# Side-chain edits to an antibody Fv directed at a CsbD-like protein

The target was a CsbD-like domain-containing protein from Lacipirellulaceae, possibly a single domain of a longer chain.

Target sequence: MSWDQIKREWAFVCQRVLLTWGKLSEDDLAFIGGDRARFIDLYEQRYGGGKARAGERIDEFAMRLTSRPQNMDRAACR

Starting Fv: VH: EVQLVESGGGLVQPGGSLRLSCAASGFSIFSPVLHWVRQAPGKGLEWVAAIILVDGNTYYADSVKGRFTISADTSKNTAYLQMNSLRAEDTAVYYCSRRNSKDNSRVWGQGTLVTVSS VL: DIQMTQSPSSLSASVGDRVTITCRASQDIGIALAWYQQKPGKAPKLLIYSASRLASGVPSRFSGSRSGTDFTLTISSLQPEDFATYYCQQSNSNTRTFGQGTKVEIK

Predicted starting complex, target first:
Amino acid sequence: MSWDQIKREWAFVCQRVLLTWGKLSEDDLAFIGGDRARFIDLYEQRYGGGKARAGERIDEFAMRLTSRPQNMDRAACR
Amino acid sequence: EVQLVESGGGLVQPGGSLRLSCAASGFSIFSPVLHWVRQAPGKGLEWVAAIILVDGNTYYADSVKGRFTISADTSKNTAYLQMNSLRAEDTAVYYCSRRNSKDNSRVWGQGTLVTVSS
Amino acid sequence: DIQMTQSPSSLSASVGDRVTITCRASQDIGIALAWYQQKPGKAPKLLIYSASRLASGVPSRFSGSRSGTDFTLTISSLQPEDFATYYCQQSNSNTRTFGQGTKVEIK
């Protein structure tokens, strides 16, 4: 998914983020709100390793959301 | 070290107004949401409101919508709960709470008592 | 509005017992569920967030699990300090809802 799509579909994406990264909380996700820069900043704060690595991990996650076959991707009601 | 301190509780008549404060110290932008939670004497916990401190976006429980307003002054590291049209069922200890900036624990204030009584 | 129903309302158990408390959401909330402990006269303490993840400083005898809209807090071996009231809280949307609480009493 593009970052514009992630921002619009943030309620759906949140569940995937919680399942992926255990150090992120629901309050963290409310702050992120689908914004890539905020996601990087908070990820780095929780996991360390610098902004470049955080960006790589987050962009890989975003690409998996956009690379799924469309007929198998059922967006959550939220 | 991180700390939250509530103030502004007291006795007020039904229909009255009161403003609570939550002074924060030792927090960073990585503790981004402040919550108000209340507990009536001898009763369970009830979530009241939240604010995303950077954006000012606010959220309310149905029981308080239209009567309560959460706000923040980031220059003073203080959040507020303006309570209008108070009812007897609003009688409770009011807590503010934020995630710890450095780990996945939560920080709570000591609570402030609001009593709504004729 | 999402309702959270806890059971039981109270229970009595002995030190060393396995204790299970359940919470049911009125709709799908995914894993957006927390468990809190509260002792009399004290602020609540976060035990579990995201259904199954331990908060910092919480003993490993506490665990959480999910089956659909049913969530479970388990204390594997009850200790004297675990006498308290326990609350679940949903966090699936921008609002929050607590369950009504479960009081755990030591025999």

Residues are numbered sequentially along each chain, with H: and L: marking the heavy and light chains and no prefix marking the target. The site ran from helical Gln15, Leu18 and Leu19 through a loop (Trp21 to Ser25) to a helical stretch bearing Glu26, Asp27, Asp28, Ala30 and Phe31, and also included Arg38, Leu42, Gln45 and Arg46.

All structures and binding outcomes here are computational predictions, not experimental measurements. Each mutant was compared with its parent, the best design up to that point.

## H:His35→Arg/L:Gly30→Asn

H:His35 in CDR-H1 hydrogen-bonded to Asp27 and lay against it, while L:Gly30 in CDR-L1 grazed Gln15. Predicted binding was far weaker, and no reliable complex emerged. Arginine may have been too long for the histidine's place, although either edit could have been responsible.

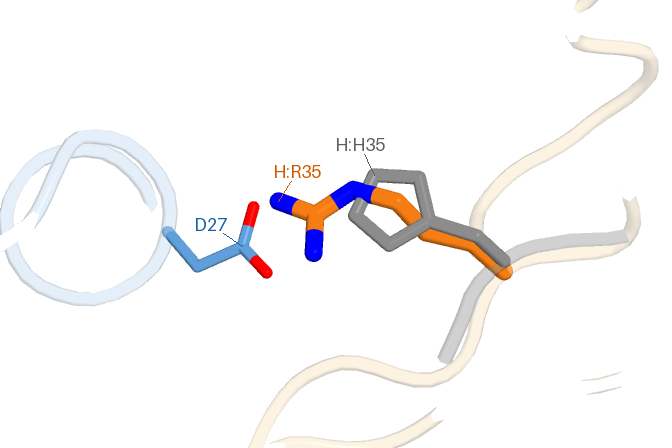
H:His35→Arg beside Asp27, overlaid on the parent's pose, with the old side chain gray, the new one orange and target residues blue. Here and below, any dashes link polar atoms that lie close in one sampled model; the discussion ignores those that don't recur across predictions.

## L:Ser93→Asp

L:Ser93 in CDR-L3 only brushed the target's last residue, Arg78. The mutant scored far below the parent. It could not be placed with confidence, and the serine's marginal contact did not explain so large a loss.

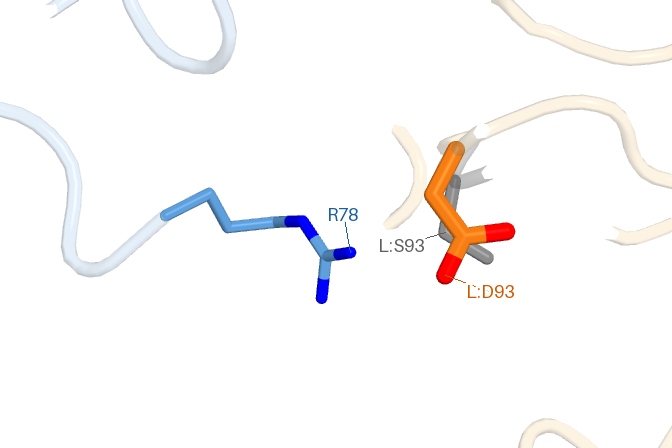
L:Ser93→Asp near Arg78, overlaid on the parent's pose.

## H:His35→Asn/H:Arg99→Glu

Besides the histidine facing Asp27, this mutant replaced H:Arg99 in CDR-H3, which formed a salt bridge with Asp28 and hydrogen bonds to Ser25 and the Lys23 backbone, despite lying near the like-charged Arg46. The pair was predicted to impair binding severely. No dependable pose resulted. Glutamate would plausibly be repelled by the acidic patch, though its effect was not separated from the asparagine's.

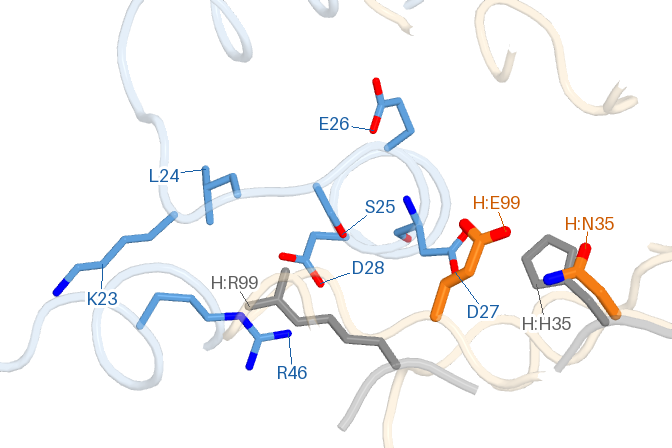
H:His35→Asn/H:Arg99→Glu overlaid on the parent's pose, with Lys23 through Asp28 and Arg46.

## L:Ser91→Asn

L:Ser91 in CDR-L3 sat against Glu26 and hydrogen-bonded to it. Asparagine underperformed serine in silico, leaving the pose uncertain. An amide can also donate hydrogen bonds, so the difficulty was probably its greater size or different geometry.

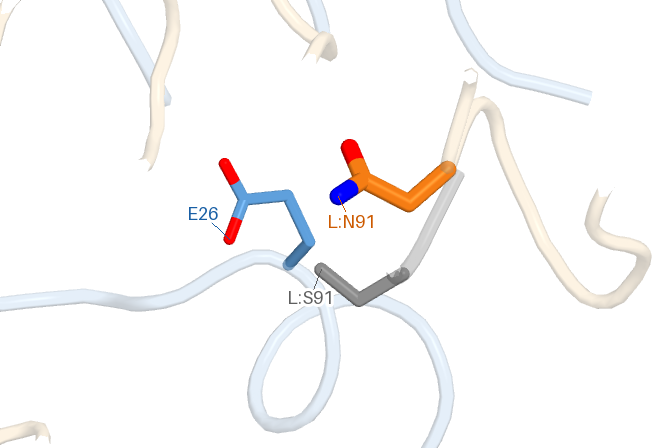
L:Ser91→Asn beside Glu26.

## H:Ile52→Pro

H:Ile52 in CDR-H2 rested on Ala30. Proline was predicted to diminish binding and made no lasting target contact. H:Val54 gained packing on Arg38, but H:Phe30 lost Leu42 and its backbone bond to Arg46, L:Ile29 lost its bond to Gln15, and L:Asp28 approached the like-charged Asp73. The isoleucine's nonpolar bulk may have helped seat the whole Fv.

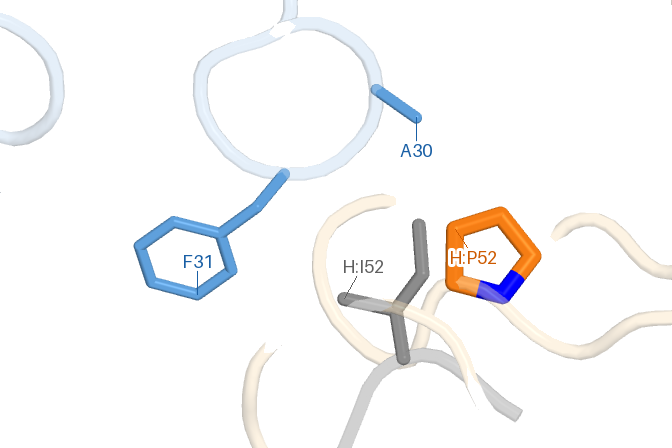
H:Ile52→Pro near Ala30 and Phe31.

## L:Ser93→Lys

The serine that skimmed Arg78 was next exchanged for a long, basic residue. Predicted binding was stronger, and this mutant became the parent. The lysine packed against Arg78, perhaps through its aliphatic stem. Simple side-chain charge pairing did not explain the preference, since it would have favored aspartate.

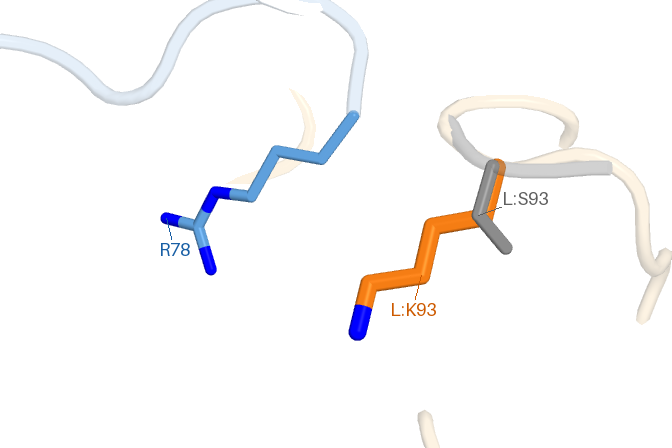
L:Ser93→Lys beside Arg78.

## L:Asp28→Leu/L:Asn92→Asp

L:Asp28 in CDR-L1 lay on Ala75, and L:Asn92 in CDR-L3 lightly touched Gln15 and Ala76 through Arg78. The mutant scored about level with the parent, which was retained. Leucine found no stable partner, while aspartate grazed Gln15 and Cys77. These contacts with the target's tail may have mattered little, unless the edits offset each other.

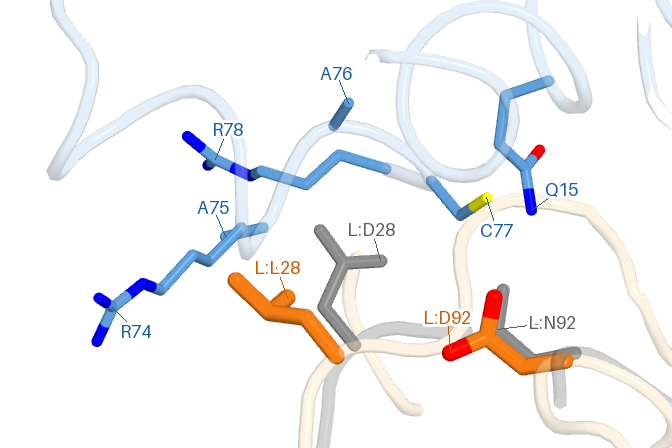
L:Asp28→Leu/L:Asn92→Asp with Gln15 and Arg74 through Arg78.

## L:Ile31→Gln/L:Arg96→His

L:Ile31 in CDR-L1 covered Leu18 and Leu19 and bonded to Gln15 through its backbone, while L:Arg96 in CDR-L3 formed a salt bridge with Asp27. Predicted binding was much weaker, with no credible pose. Glutamine is a polar partner for leucines, and histidine is short and mostly neutral, so either could have undermined the interface.

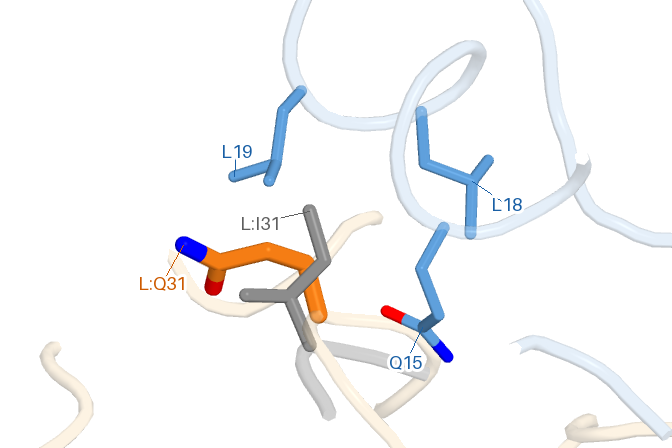
L:Ile31→Gln overlaid on the parent's pose, with Gln15, Leu18 and Leu19.

## H:Ile52→Arg/H:Arg99→Leu

These edits replaced both the isoleucine on Ala30 and the arginine that engaged Asp28 and the loop and now also packed on Arg46. The mutant scored below the parent. It bound differently in the model, with H:Arg52 hydrogen-bonding to the Leu18 backbone and H:Leu99 just reaching Glu26 and Ala30. Exchanging charged and nonpolar character probably spoiled the original fit.

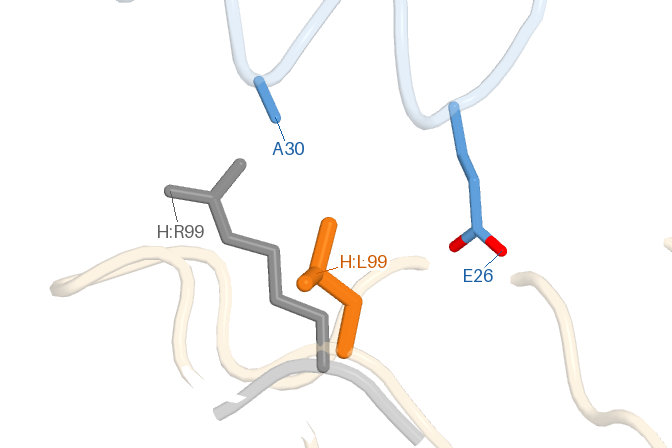
H:Arg99→Leu with Glu26 and Ala30, the old binder overlaid on the new pose.

## H:Ile52→Thr

Here the residue on Ala30 stayed branched but became smaller and polar. The edit was predicted to impair binding greatly. Threonine packed on Phe31 instead, and the L:Ser50 backbone gained a bond to Glu26, but H:Phe30 came away from Asp41, Leu42 and Gln45. As with proline, losing bulk here appeared to loosen the neighboring CDR-H1 contacts.

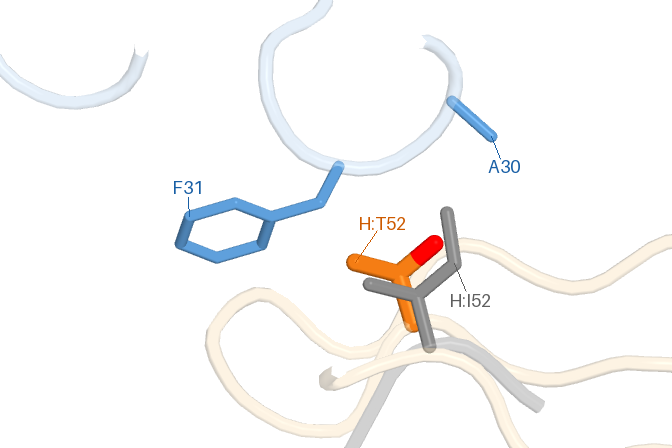
H:Ile52→Thr near Ala30 and Phe31.

## H:Pro32→Gln/L:Gln27→Tyr

H:Pro32 in CDR-H1 lay against Phe31, whereas L:Gln27 in CDR-L1 had no consistent partner. The mutant underperformed by a wide margin in silico. The new glutamine held no contact, and tyrosine merely brushed Arg74. H:Val54 gained Arg38, but H:Phe30 again left Asp41, Leu42 and Gln45. Proline may have shaped its loop, although that edit was not tested alone.

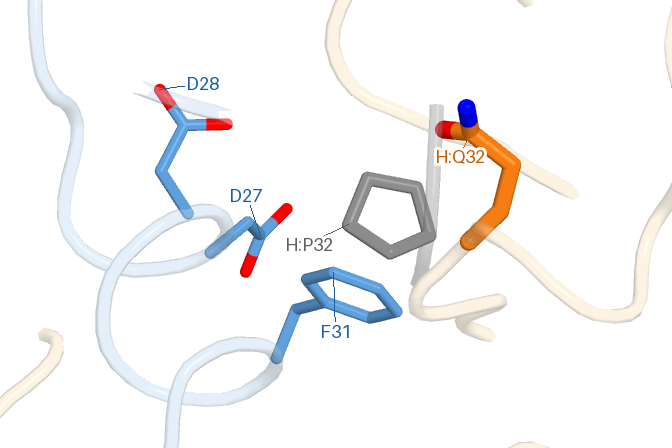
H:Pro32→Gln with Asp27, Asp28 and Phe31.

## H:Phe30→Leu/H:Asp55→Arg

H:Phe30 packed across Asp41, Leu42 and Gln45, with its backbone bonded to Arg46, and H:Asp55 in CDR-H2 paired with Arg38. Predicted binding was far weaker. The Fv took another pose, with leucine grazing Cys77 and arginine lying on Leu19. Loss of the ring, charge reversal opposite Arg38, or both could have displaced it.

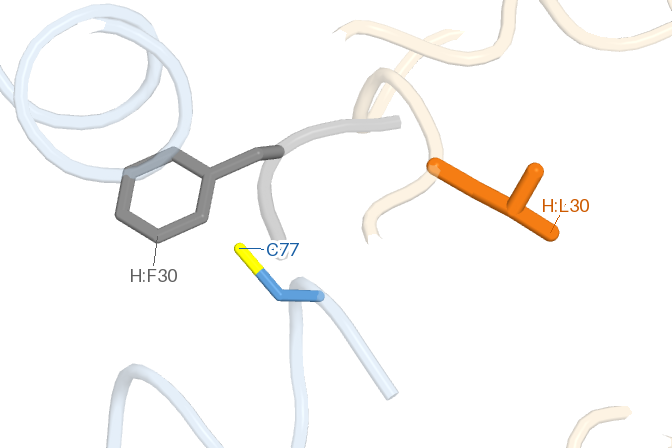
H:Phe30→Leu with Cys77, the old binder overlaid on the new pose.

## H:Ile52→Val/H:Ser101→Thr

This mutant shortened the side chain on Ala30 and added a methyl group to H:Ser101 in CDR-H3, whose backbone bonded to Arg46. It scored far below the parent and yielded no trustworthy complex. Valine may have been too small, consistent with the other short replacements, but threonine could also have disturbed CDR-H3.

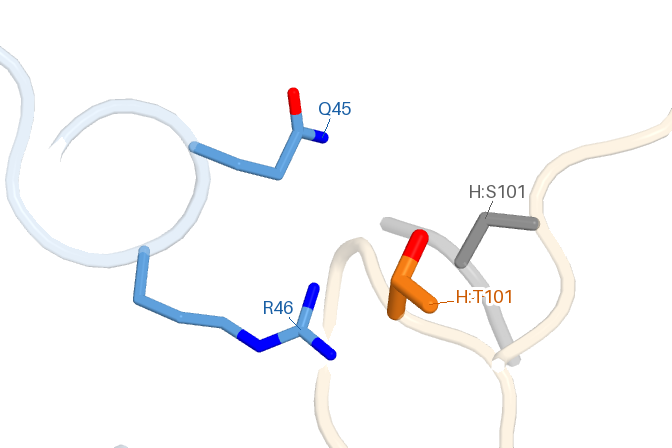
H:Ser101→Thr overlaid on the parent's pose, with Gln45 and Arg46.

## H:Val33→Ile/L:Asn92→Gln

H:Val33 in CDR-H1 packed on Asp27, and L:Asn92 skimmed Gln15 and the tail. Lengthening both was predicted to diminish binding. Glutamine hydrogen-bonded to Gln15, packed on Ala75 and Ala76, and bonded to the backbone from Ala76 to Arg78. Isoleucine kept Asp27 and H:Ile52 gained Phe31, but H:His35 lost its packing on Asp27 and H:Phe30 its bond to Arg46. Gains at the tail seemingly could not offset these losses.

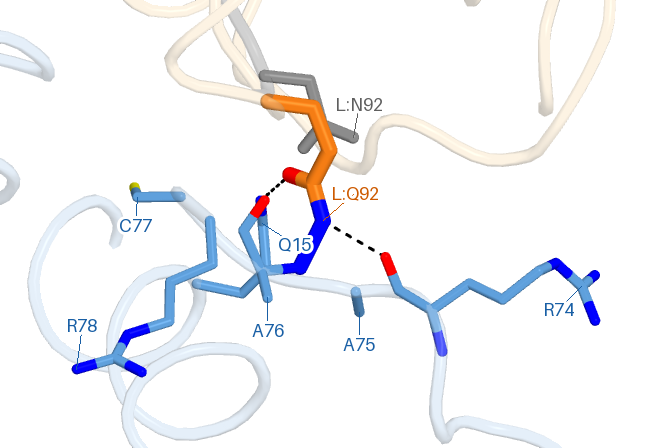
L:Asn92→Gln with Gln15 and Arg74 through Arg78.

## H:Tyr59→Trp/H:Asn100→Lys

Neither H:Tyr59 in CDR-H2 nor H:Asn100 in CDR-H3 touched the target consistently. The mutant outperformed the parent in silico and replaced it. The new residues also lacked steady contacts. H:Ile52 gained Phe31, while H:Phe30 lost Asp41 and L:Lys93 lost Arg78. The benefit was presumably indirect and could not be assigned to either edit.

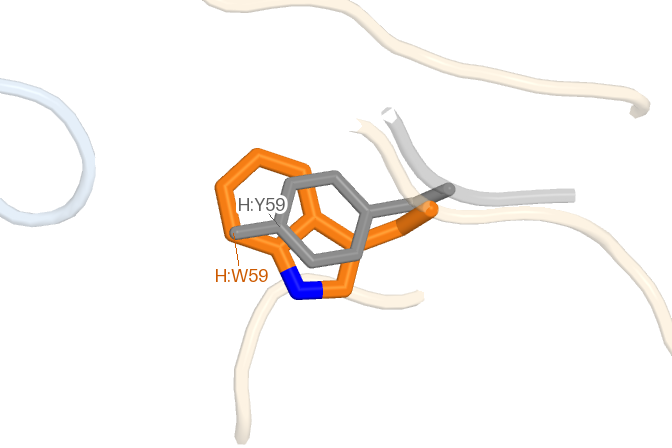
H:Tyr59→Trp, with no target residue near enough to be drawn.

## H:Val33→Leu/H:Arg99→Leu

Leucines replaced the valine on Asp27 and the arginine that linked Asp28, Ser25 and Lys23. Predicted binding was much weaker. The pose shifted, both leucines settled on Glu26, and L:Ser91 lost its hydrogen bond to that residue. Leucine cannot reproduce the arginine's polar network, and extra bulk at H:33 may have compounded the loss.

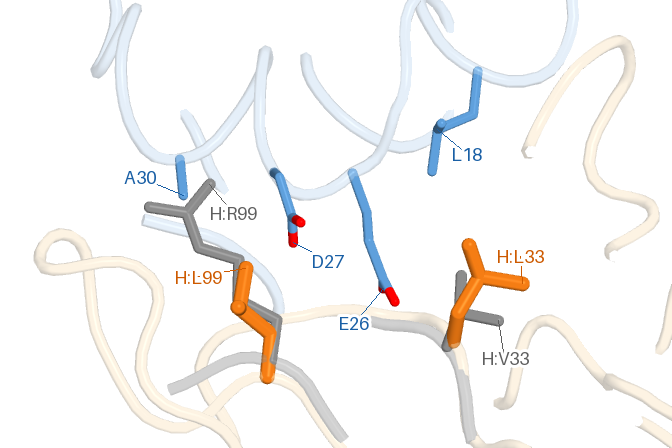
H:Val33→Leu/H:Arg99→Leu with Leu18, Glu26, Asp27 and Ala30, the old binder overlaid on the new pose.

## The final design and the target's preferences

The best design carried L:Ser93→Lys and H:Tyr59→Trp/H:Asn100→Lys. Its predicted binding was far stronger than the starting Fv's, with moderate confidence in the modelled interface.

Final Fv: VH: EVQLVESGGGLVQPGGSLRLSCAASGFSIFSPVLHWVRQAPGKGLEWVAAIILVDGNTWYADSVKGRFTISADTSKNTAYLQMNSLRAEDTAVYYCSRRKSKDNSRVWGQGTLVTVSS VL: DIQMTQSPSSLSASVGDRVTITCRASQDIGIALAWYQQKPGKAPKLLIYSASRLASGVPSRFSGSRSGTDFTLTISSLQPEDFATYYCQQSNKNTRTFGQGTKVEIK

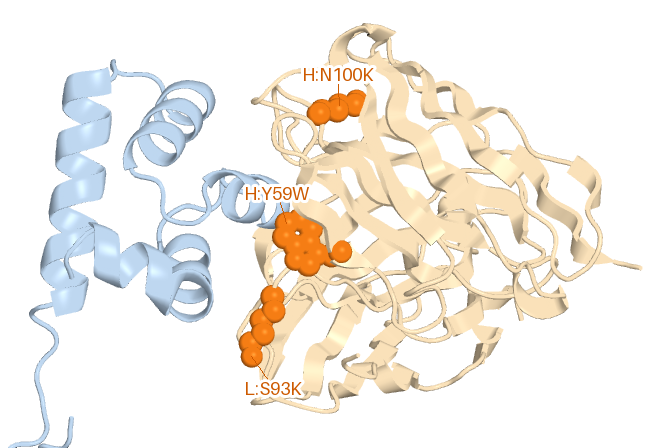
The final complex, with the target pale blue, the binder pale orange and side chains differing from the start as orange spheres.

The predictions favored basic and hydrogen-bonding side chains at the acidic center: H:Arg99 for Asp28 and the loop, H:His35, H:Arg106 and L:Arg96 for Asp27, and a small hydroxyl at L:Ser91 for Glu26. On the flanks they favored nonpolar packing, with H:Ile52, H:Pro32 and H:Val54 over Ala30 and Phe31, H:Phe30 on Leu42 and Gln45, and L:Ile31 on Leu18 and Leu19. H:Asp55 complemented Arg38, and L:Tyr49 and L:Arg53 bonded to the target's backbone. Much of this rested on modelled contacts or paired edits rather than isolated changes.

The predictions disfavored smaller or polar residues at H:52, asparagine at L:91 and aspartate at L:93, as well as every pair that removed H:Arg99 or enlarged H:Val33. The gains came from peripheral positions, with the central contacts left intact.